A tryptophan in a loop, flanked by a glutamate and a threonine, is the most distinctive residue of this site on a DUF2750 domain-containing protein from Microbacteriaceae. Facing it is a nanobody of 121 residues.

The target: MKSLKIDLEVEDPNEPPAIDVHYEWTQFALWMSGKYGYGNLDGHEIGLSAELVQDLCEWGDRADAVFPADDPASFELSDGFLQEGYELAQRVRAELPAEWVVTAWNPVLGSNVELSLES

The starting binder: QVQLVETGGGLVQPGGSLRLSCTASGFTFSFYGMHWVRQAPGKGLEWLSSIGYNGGTTSYADSVKGRFTISRDNAKNTLYLQMNSLQPDDTAVYFCARLMIYGSKAYLDYWGQGTQVTVSS

The two are predicted to dock like this:
Amino acid sequence: MKSLKIDLEVEDPNEPPAIDVHYEWTQFALWMSGKYGYGNLDGHEIGLSAELVQDLCEWGDRADAVFPADDPASFELSDGFLQEGYELAQRVRAELPAEWVVTAWNPVLGSNVELSLES
Amino acid sequence: QVQLVETGGGLVQPGGSLRLSCTASGFTFSFYGMHWVRQAPGKGLEWLSSIGYNGGTTSYADSVKGRFTISRDNAKNTLYLQMNSLQPDDTAVYFCARLMIYGSKAYLDYWGQGTQVTVSS
């Protein structure tokens, strides 16, 4: 399993640690920024459960499997896939300490939003 | 201020090889996956290959699998495409790019000027 790559030159000690849950083709679903550095990670190094890391990876793998390599401009994720991503992001929020900011695309609102612990 | 610059194109005979380079500036190259795409005369963009931020994951379109190799050198902020067994159908402008997915759809948010590859006898 890959470890988090931290680049101290891009670290911002005045910003909270943040995770954006976001699908990109062939990448891990978690995009870290802020206090602990920047990176694309599967979640093991920030303490997410093995089950959640696996579910995040399987989520991305399903989209990768249908990615139109011949015509990437035609790529479109279904509402169901995006809703599943939002639900995974709620699990990420629940597992991370309160100091973390967790964001994800909300398909109902059509925008990236910050998730709260009370959801 | 974001800049991607492709080099290494040119004229080559069928069966020949070329190595393309793409030098990045204005963003933290080592944090992003990168892509090669091409555009043949009168055609749309064709995705060719992708590489993950640390070089650990690669993927290829069926049209180039086994002939093209993507690689990166994060210390030099440079992406490469080694192209072997070139054929006339590989004639195109080649771009390096970052794809970004917003909501449900993919967009190219940064790409270079491109480099021309011409395969002709």

Numbering runs sequentially along each chain and follows no antibody convention. All structures and changes in binding here are computed, with nothing measured at the bench.

At the start, that tryptophan, target Trp25, lies against binder His35, Ser50 and Ser59, while the binder's CDR3 loop reaches target residues 22 to 24 and 75 to 77. Each variant is made from, and compared with, the best design so far, which we call the reference.

Problem: What is the likely effect of changing binder Tyr53 to Thr and Ile101 to Glu?

Solution: Likely a large loss in predicted binding. In the reference, Ile101 rests against target Tyr23, Glu24 and Phe75, while Tyr53 only grazes the target. The variant cannot be placed with confidence, so we have no new contacts to read. A carboxylate among aromatic rings and beside another glutamate is plausibly costly, but the two replacements cannot be judged separately.

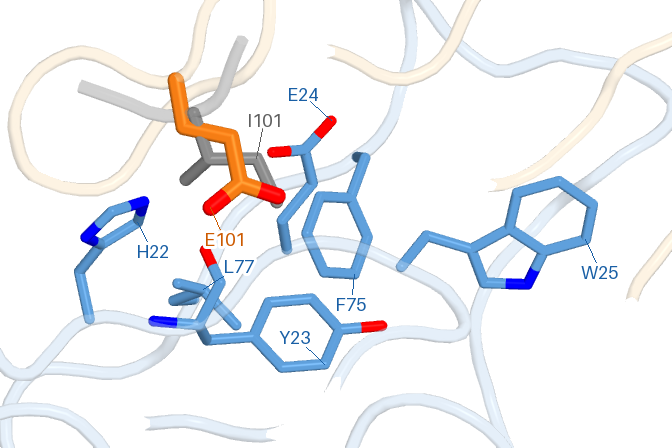
Binder Ile101 to Glu near target Tyr23, Glu24 and Phe75, with the old side chain gray, the new one orange and target residues blue. The close-ups each come from a single predicted structure, whose polar contacts are dashed; some don't hold up in repeat predictions, and the text doesn't count them.

Problem: With binder Ile101 to Phe, does the variant retain less affinity than the reference?

Solution: No, it is predicted to hold more. This CDR3 residue keeps target Tyr23, Glu24 and Phe75 as neighbors and adds Phe67 and Leu77. Its backbone still hydrogen bonds to target Glu24, though no longer to His22. The larger ring seems to fill this aromatic patch better. Phe101 is carried forward.

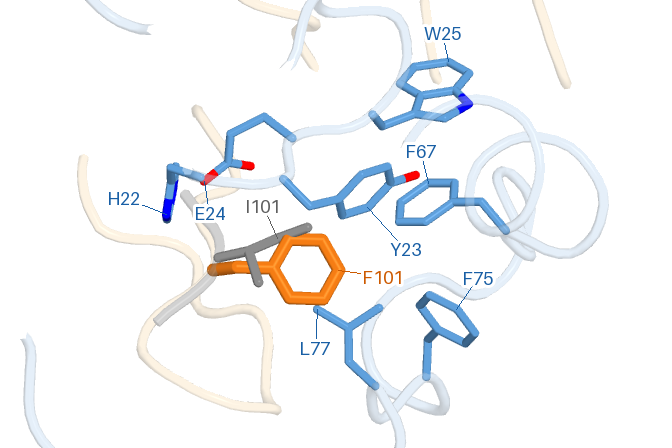
Binder Ile101 to Phe among target Tyr23, Phe67, Phe75 and Leu77.

Problem: Does changing binder Phe31 to Asn and Ser104 to Gly weaken or strengthen the association?

Solution: It weakens the modelled association. Phe31, in CDR1, covers target Lys5, Ile6, Asp7, Tyr38 and Gly39, whereas Asn hardly reaches the target. Gly104 gives up contact with target Glu76 but keeps the backbone hydrogen bond to Leu77. Losing the broad ring is a plausible cause, although this pair alone cannot show it.

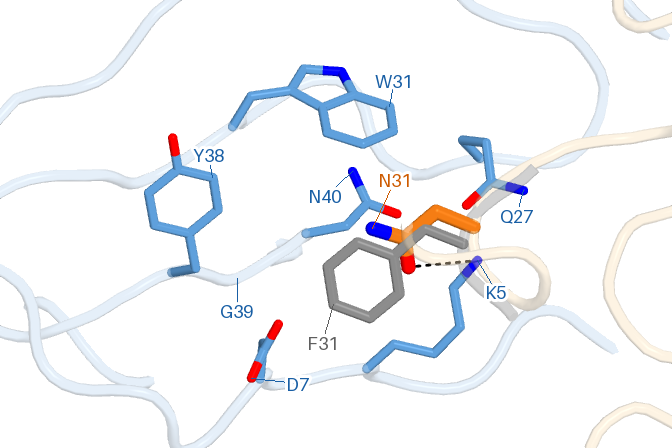
Binder Phe31 to Asn beside target Lys5, Gln27, Trp31 and Tyr38.

Problem: Relative to the reference, is the variant with binder His35 to Tyr and Gly52 to Asn tighter or looser?

Solution: Tighter, by prediction. His35 leans on target Trp25; Tyr instead reaches Ala69 and Pro72 and hydrogen bonds to the Ala69 backbone. Asn52 settles against target Trp25 and Thr26, which glycine only brushes, and hydrogen bonds to Thr26. Either or both may supply the gain, and both join the reference.

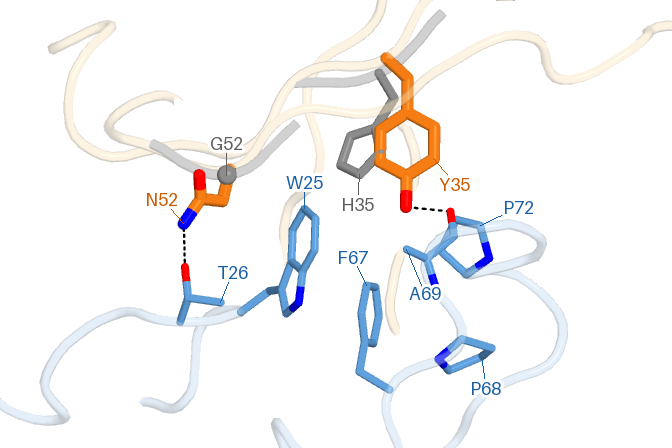
Binder His35 to Tyr and Gly52 to Asn with target Trp25, Thr26, Ala69 and Pro72.

Problem: What should we expect from binder Leu99 to Trp?

Solution: A loss in computed binding. Leu99 fits among target Trp25, Phe67 and Pro72, but Trp contacts only Ala73. The hydrogen bonds from binder Tyr35 and Asn52 also disappear, suggesting that the bulky indole disturbs the surrounding fit.

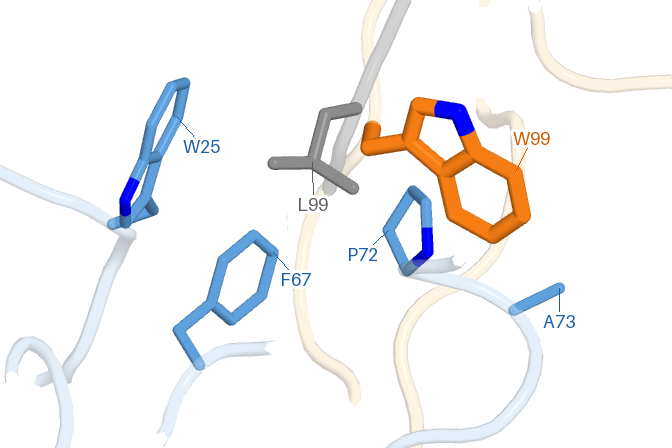
Binder Leu99 to Trp with target Trp25, Phe67, Pro72 and Ala73.

Problem: Does binder Phe101 to Leu leave less affinity than the reference has?

Solution: No, predicted affinity is about the same. Leu keeps target Tyr23, Glu24 and Phe75 while letting go of Phe67 and Leu77. New contacts, from binder Tyr102 to target Trp105 and from binder Ala106 to target Phe75, may compensate. The reference keeps Phe101.

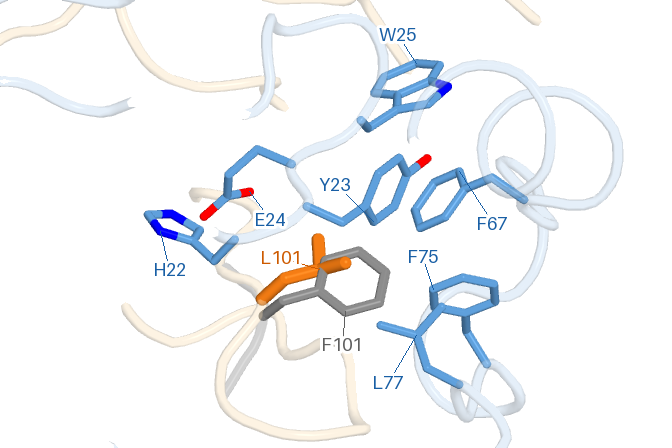
Binder Phe101 to Leu among target Tyr23, Glu24, Phe67 and Phe75.

Problem: Does binder Ser59 to Trp weaken or strengthen the association?

Solution: It is predicted to weaken it. Ser59, in CDR2, now only skims target Ala69, while Trp lies against Ala69 and Asp70. Elsewhere, target Pro72 gains contact with binder Trp47 and loses it with Leu99. These contacts offer no clear explanation, and they remind us that touching more of the target need not help.

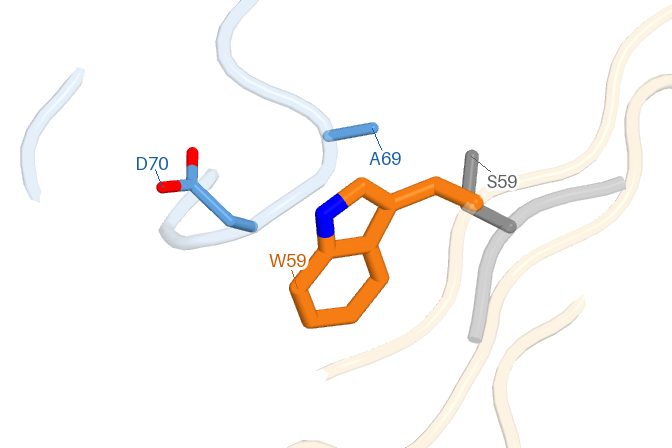
Binder Ser59 to Trp beside target Ala69 and Asp70.

Problem: Does Tyr35 to Phe make the binder tighter or looser than the reference?

Solution: Looser, as modelled. The ring still meets target Ala69 and Pro72, but without the hydroxyl its hydrogen bond to the Ala69 backbone is gone. Binder Ser50 picks up a bond to that backbone without rescuing the result. We can infer that the tyrosine hydroxyl matters.

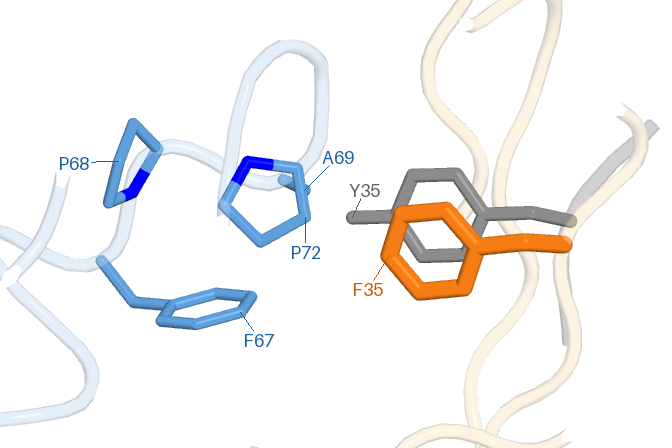
Binder Tyr35 to Phe with target Phe67, Pro68, Ala69 and Pro72.

Problem: What is the likely effect of binder Tyr35 to Asn together with Asn52 to Gly?

Solution: Binding is expected to fall. Asn35 is polar but apparently too short to reach target Ala69, and it scarcely meets Pro72. Gly52 surrenders the hydrogen bond to target Thr26 and most contact with Trp25. Both positions lose interactions, so we cannot apportion the cost.

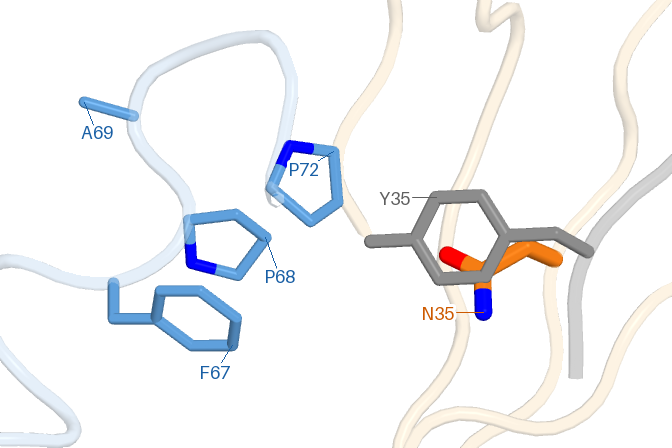
Binder Tyr35 to Asn near target Ala69 and Pro72.

Problem: With binder Ser104 to Leu, does the variant retain less affinity than the reference?

Solution: Yes, it is predicted to retain less. The backbone hydrogen bond with target Leu77 survives, and the new side chain adds packing there, but serine's hydrogen bond to target Glu76 is lost. A bulky nonpolar group may sit poorly beside that acidic residue.

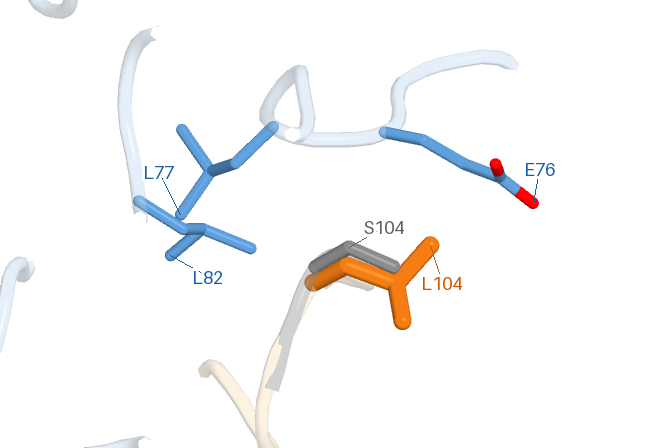
Binder Ser104 to Leu with target Glu76, Leu77 and Leu82.

Problem: Is the association weakened or strengthened by binder Asn52 to Gln?

Solution: Weakened, in the prediction. Gln still touches target Thr26 but loses both the hydrogen bond to it and the contact with Trp25. The amide is the same, so the extra methylene probably carries it out of position.

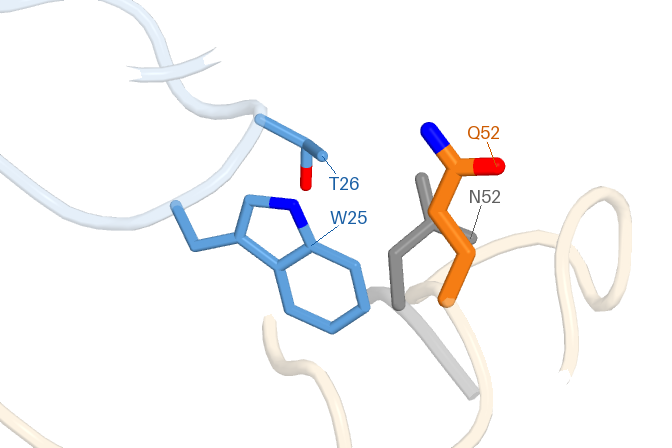
Binder Asn52 to Gln beside target Trp25 and Thr26.

Problem: Relative to the reference, is the variant with binder Tyr53 to Gln tighter or looser?

Solution: Its computed binding is looser. Tyr53 rests on target Thr26 and Gln27; Gln keeps both contacts and adds hydrogen bonds to each. The contacts therefore do not explain the loss. Perhaps the new bonds fail to repay the cost of stripping water from polar groups.

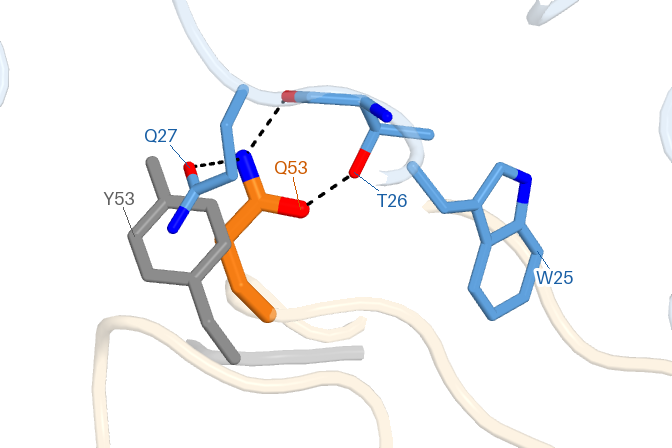
Binder Tyr53 to Gln with target Trp25, Thr26 and Gln27.

Problem: What is likely to follow from binder Leu99 to Val and Leu108 to Phe?

Solution: A drop in predicted binding. Val99 keeps target Pro72 but misses Trp25 and Phe67, while position 108 touches Pro72 with either side chain. Binder Tyr35 also loses its hold on target Ala69. An underfilled space at 99 is a reasonable guess, though Phe108 may contribute.

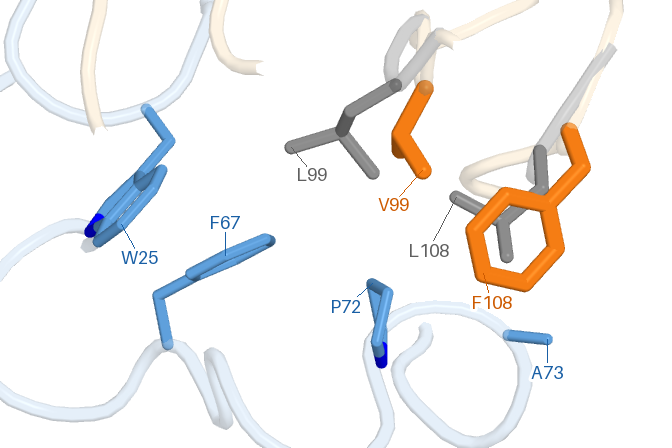
Binder Leu99 to Val and Leu108 to Phe with target Trp25, Phe67 and Pro72.

Problem: Does binder Ser104 to Gly, on its own, leave less affinity than the reference has?

Solution: No, the variant is expected to hold more. Gly loses serine's contacts with target Glu76 and keeps the backbone bond to Leu77. Nearby, binder Phe101, Tyr102 and Ala106 gain contact with target Trp25, Trp105 and Phe75, respectively, although some interactions go, including the Phe101 backbone bond to target Glu24. Glycine may let CDR3 settle more favorably, and it enters the reference. This also points to Phe31 to Asn as the trouble in the earlier pair, albeit in a different background.

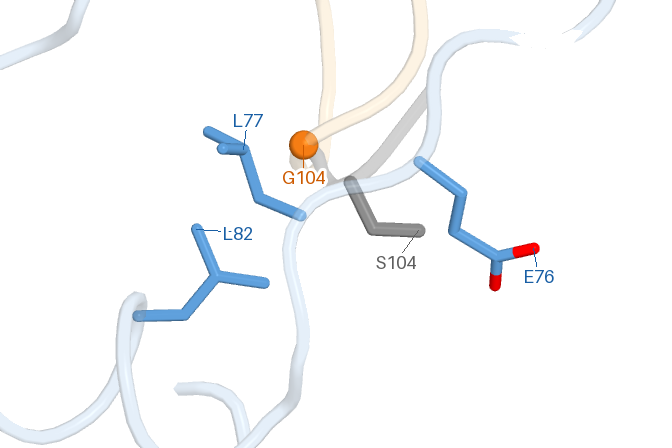
Binder Ser104 to Gly with target Glu76, Leu77 and Leu82.

Problem: Does binder Gly103 to Phe weaken or strengthen the association?

Solution: It weakens the computed association. Gly103 makes only glancing contact with target Leu82 and Trp105. Phe reaches target Trp105 and Asn112, but binder Tyr102 loses its own contact with that tryptophan. The new ring may displace its neighbor, or the loop may need glycine's flexibility.

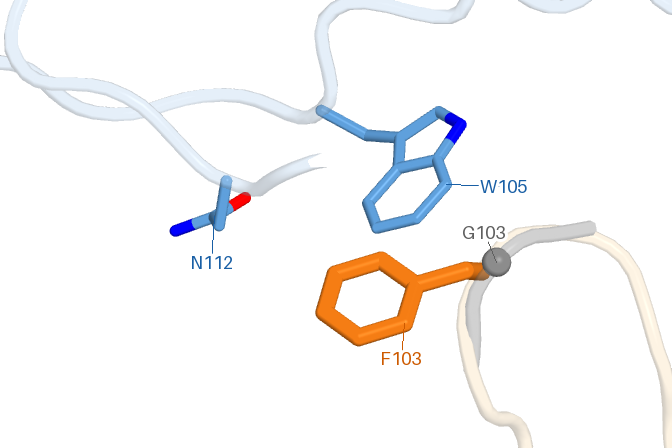
Binder Gly103 to Phe beside target Trp105 and Asn112.

Problem: Is the binder tighter or looser than the reference after changing its Ile51 to Leu?

Solution: Neither; predicted affinity roughly matches the reference. Both side chains make only marginal contact with target Trp25, so this conservative replacement probably changes little that the target encounters. Ile51 stays.

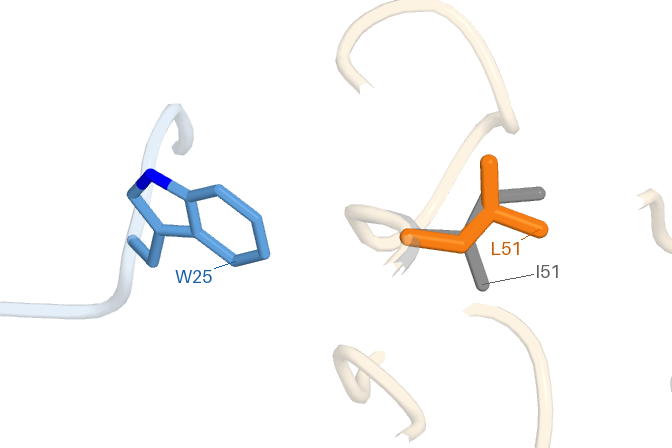
Binder Ile51 to Leu near target Trp25.

Problem: What is the likely effect of binder Ser30 to Glu?

Solution: Likely no real change in modelled binding. Ser30 is just within reach of target Lys5, so we might imagine a salt bridge, but Glu forms no lasting contact with the target. It presumably faces solvent, and Ser30 stays.

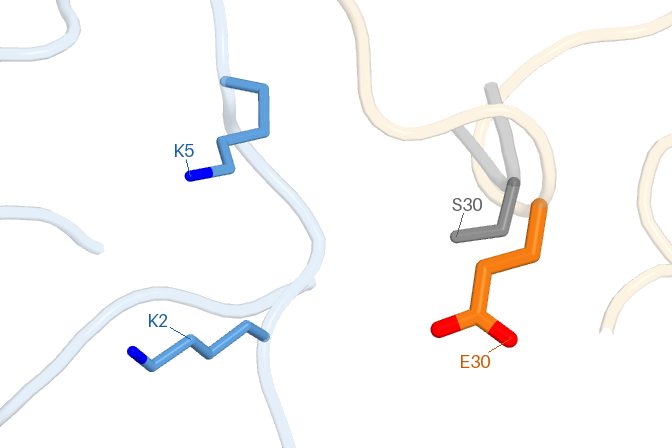
Binder Ser30 to Glu near target Lys2 and Lys5.

Problem: With binder Thr57 to Lys, does the variant retain less affinity than the reference?

Solution: No, it is predicted to retain about the same. Thr57 touches target Trp25, and Lys touches Thr26 instead. The exchange appears even, and the new charge finds no partner. The reference is unchanged.

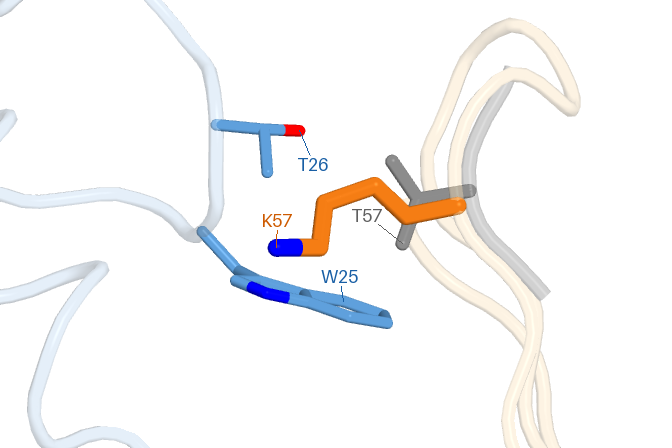
Binder Thr57 to Lys beside target Trp25 and Thr26.

The best design overall carries His35 to Tyr, Gly52 to Asn, Ile101 to Phe and Ser104 to Gly. Its predicted binding is far better than that of the start, and its interface is modelled with confidence.

Its sequence: QVQLVETGGGLVQPGGSLRLSCTASGFTFSFYGMYWVRQAPGKGLEWLSSINYNGGTTSYADSVKGRFTISRDNAKNTLYLQMNSLQPDDTAVYFCARLMFYGGKAYLDYWGQGTQVTVSS

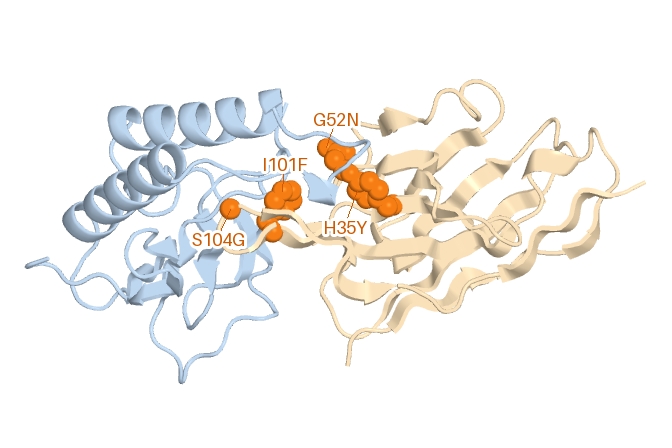
The whole final complex, with the target pale blue, the binder pale orange and the side chains that differ from the start as orange spheres.

What, then, does this target want from a binder? The predictions favor well-fitted hydrophobic side chains against its aromatic loop residues Tyr23, Trp25, Phe67 and Phe75. That means Leu at binder position 99 and Phe at 101, where Leu does about as well. Around this core they favor polar groups of suitable reach: Tyr35 bonding to the backbone of target Ala69, and Asn52 bonding to target Thr26. They also favor Tyr at binder position 53, probably Phe at 31 against the target's strands, and glycines at 103 and 104, the latter pairing backbone to backbone with target Leu77.

Binder positions 30, 51 and 57 tolerate the replacements tried, without benefit. The predictions argue against large side chains at 59, 103 and 104, Trp at 99, removing the hydroxyl at 35 and lengthening the amide at 52. Less certainly, since each comes paired with another replacement, they also argue against shrinking 99 or placing a negative charge at 101.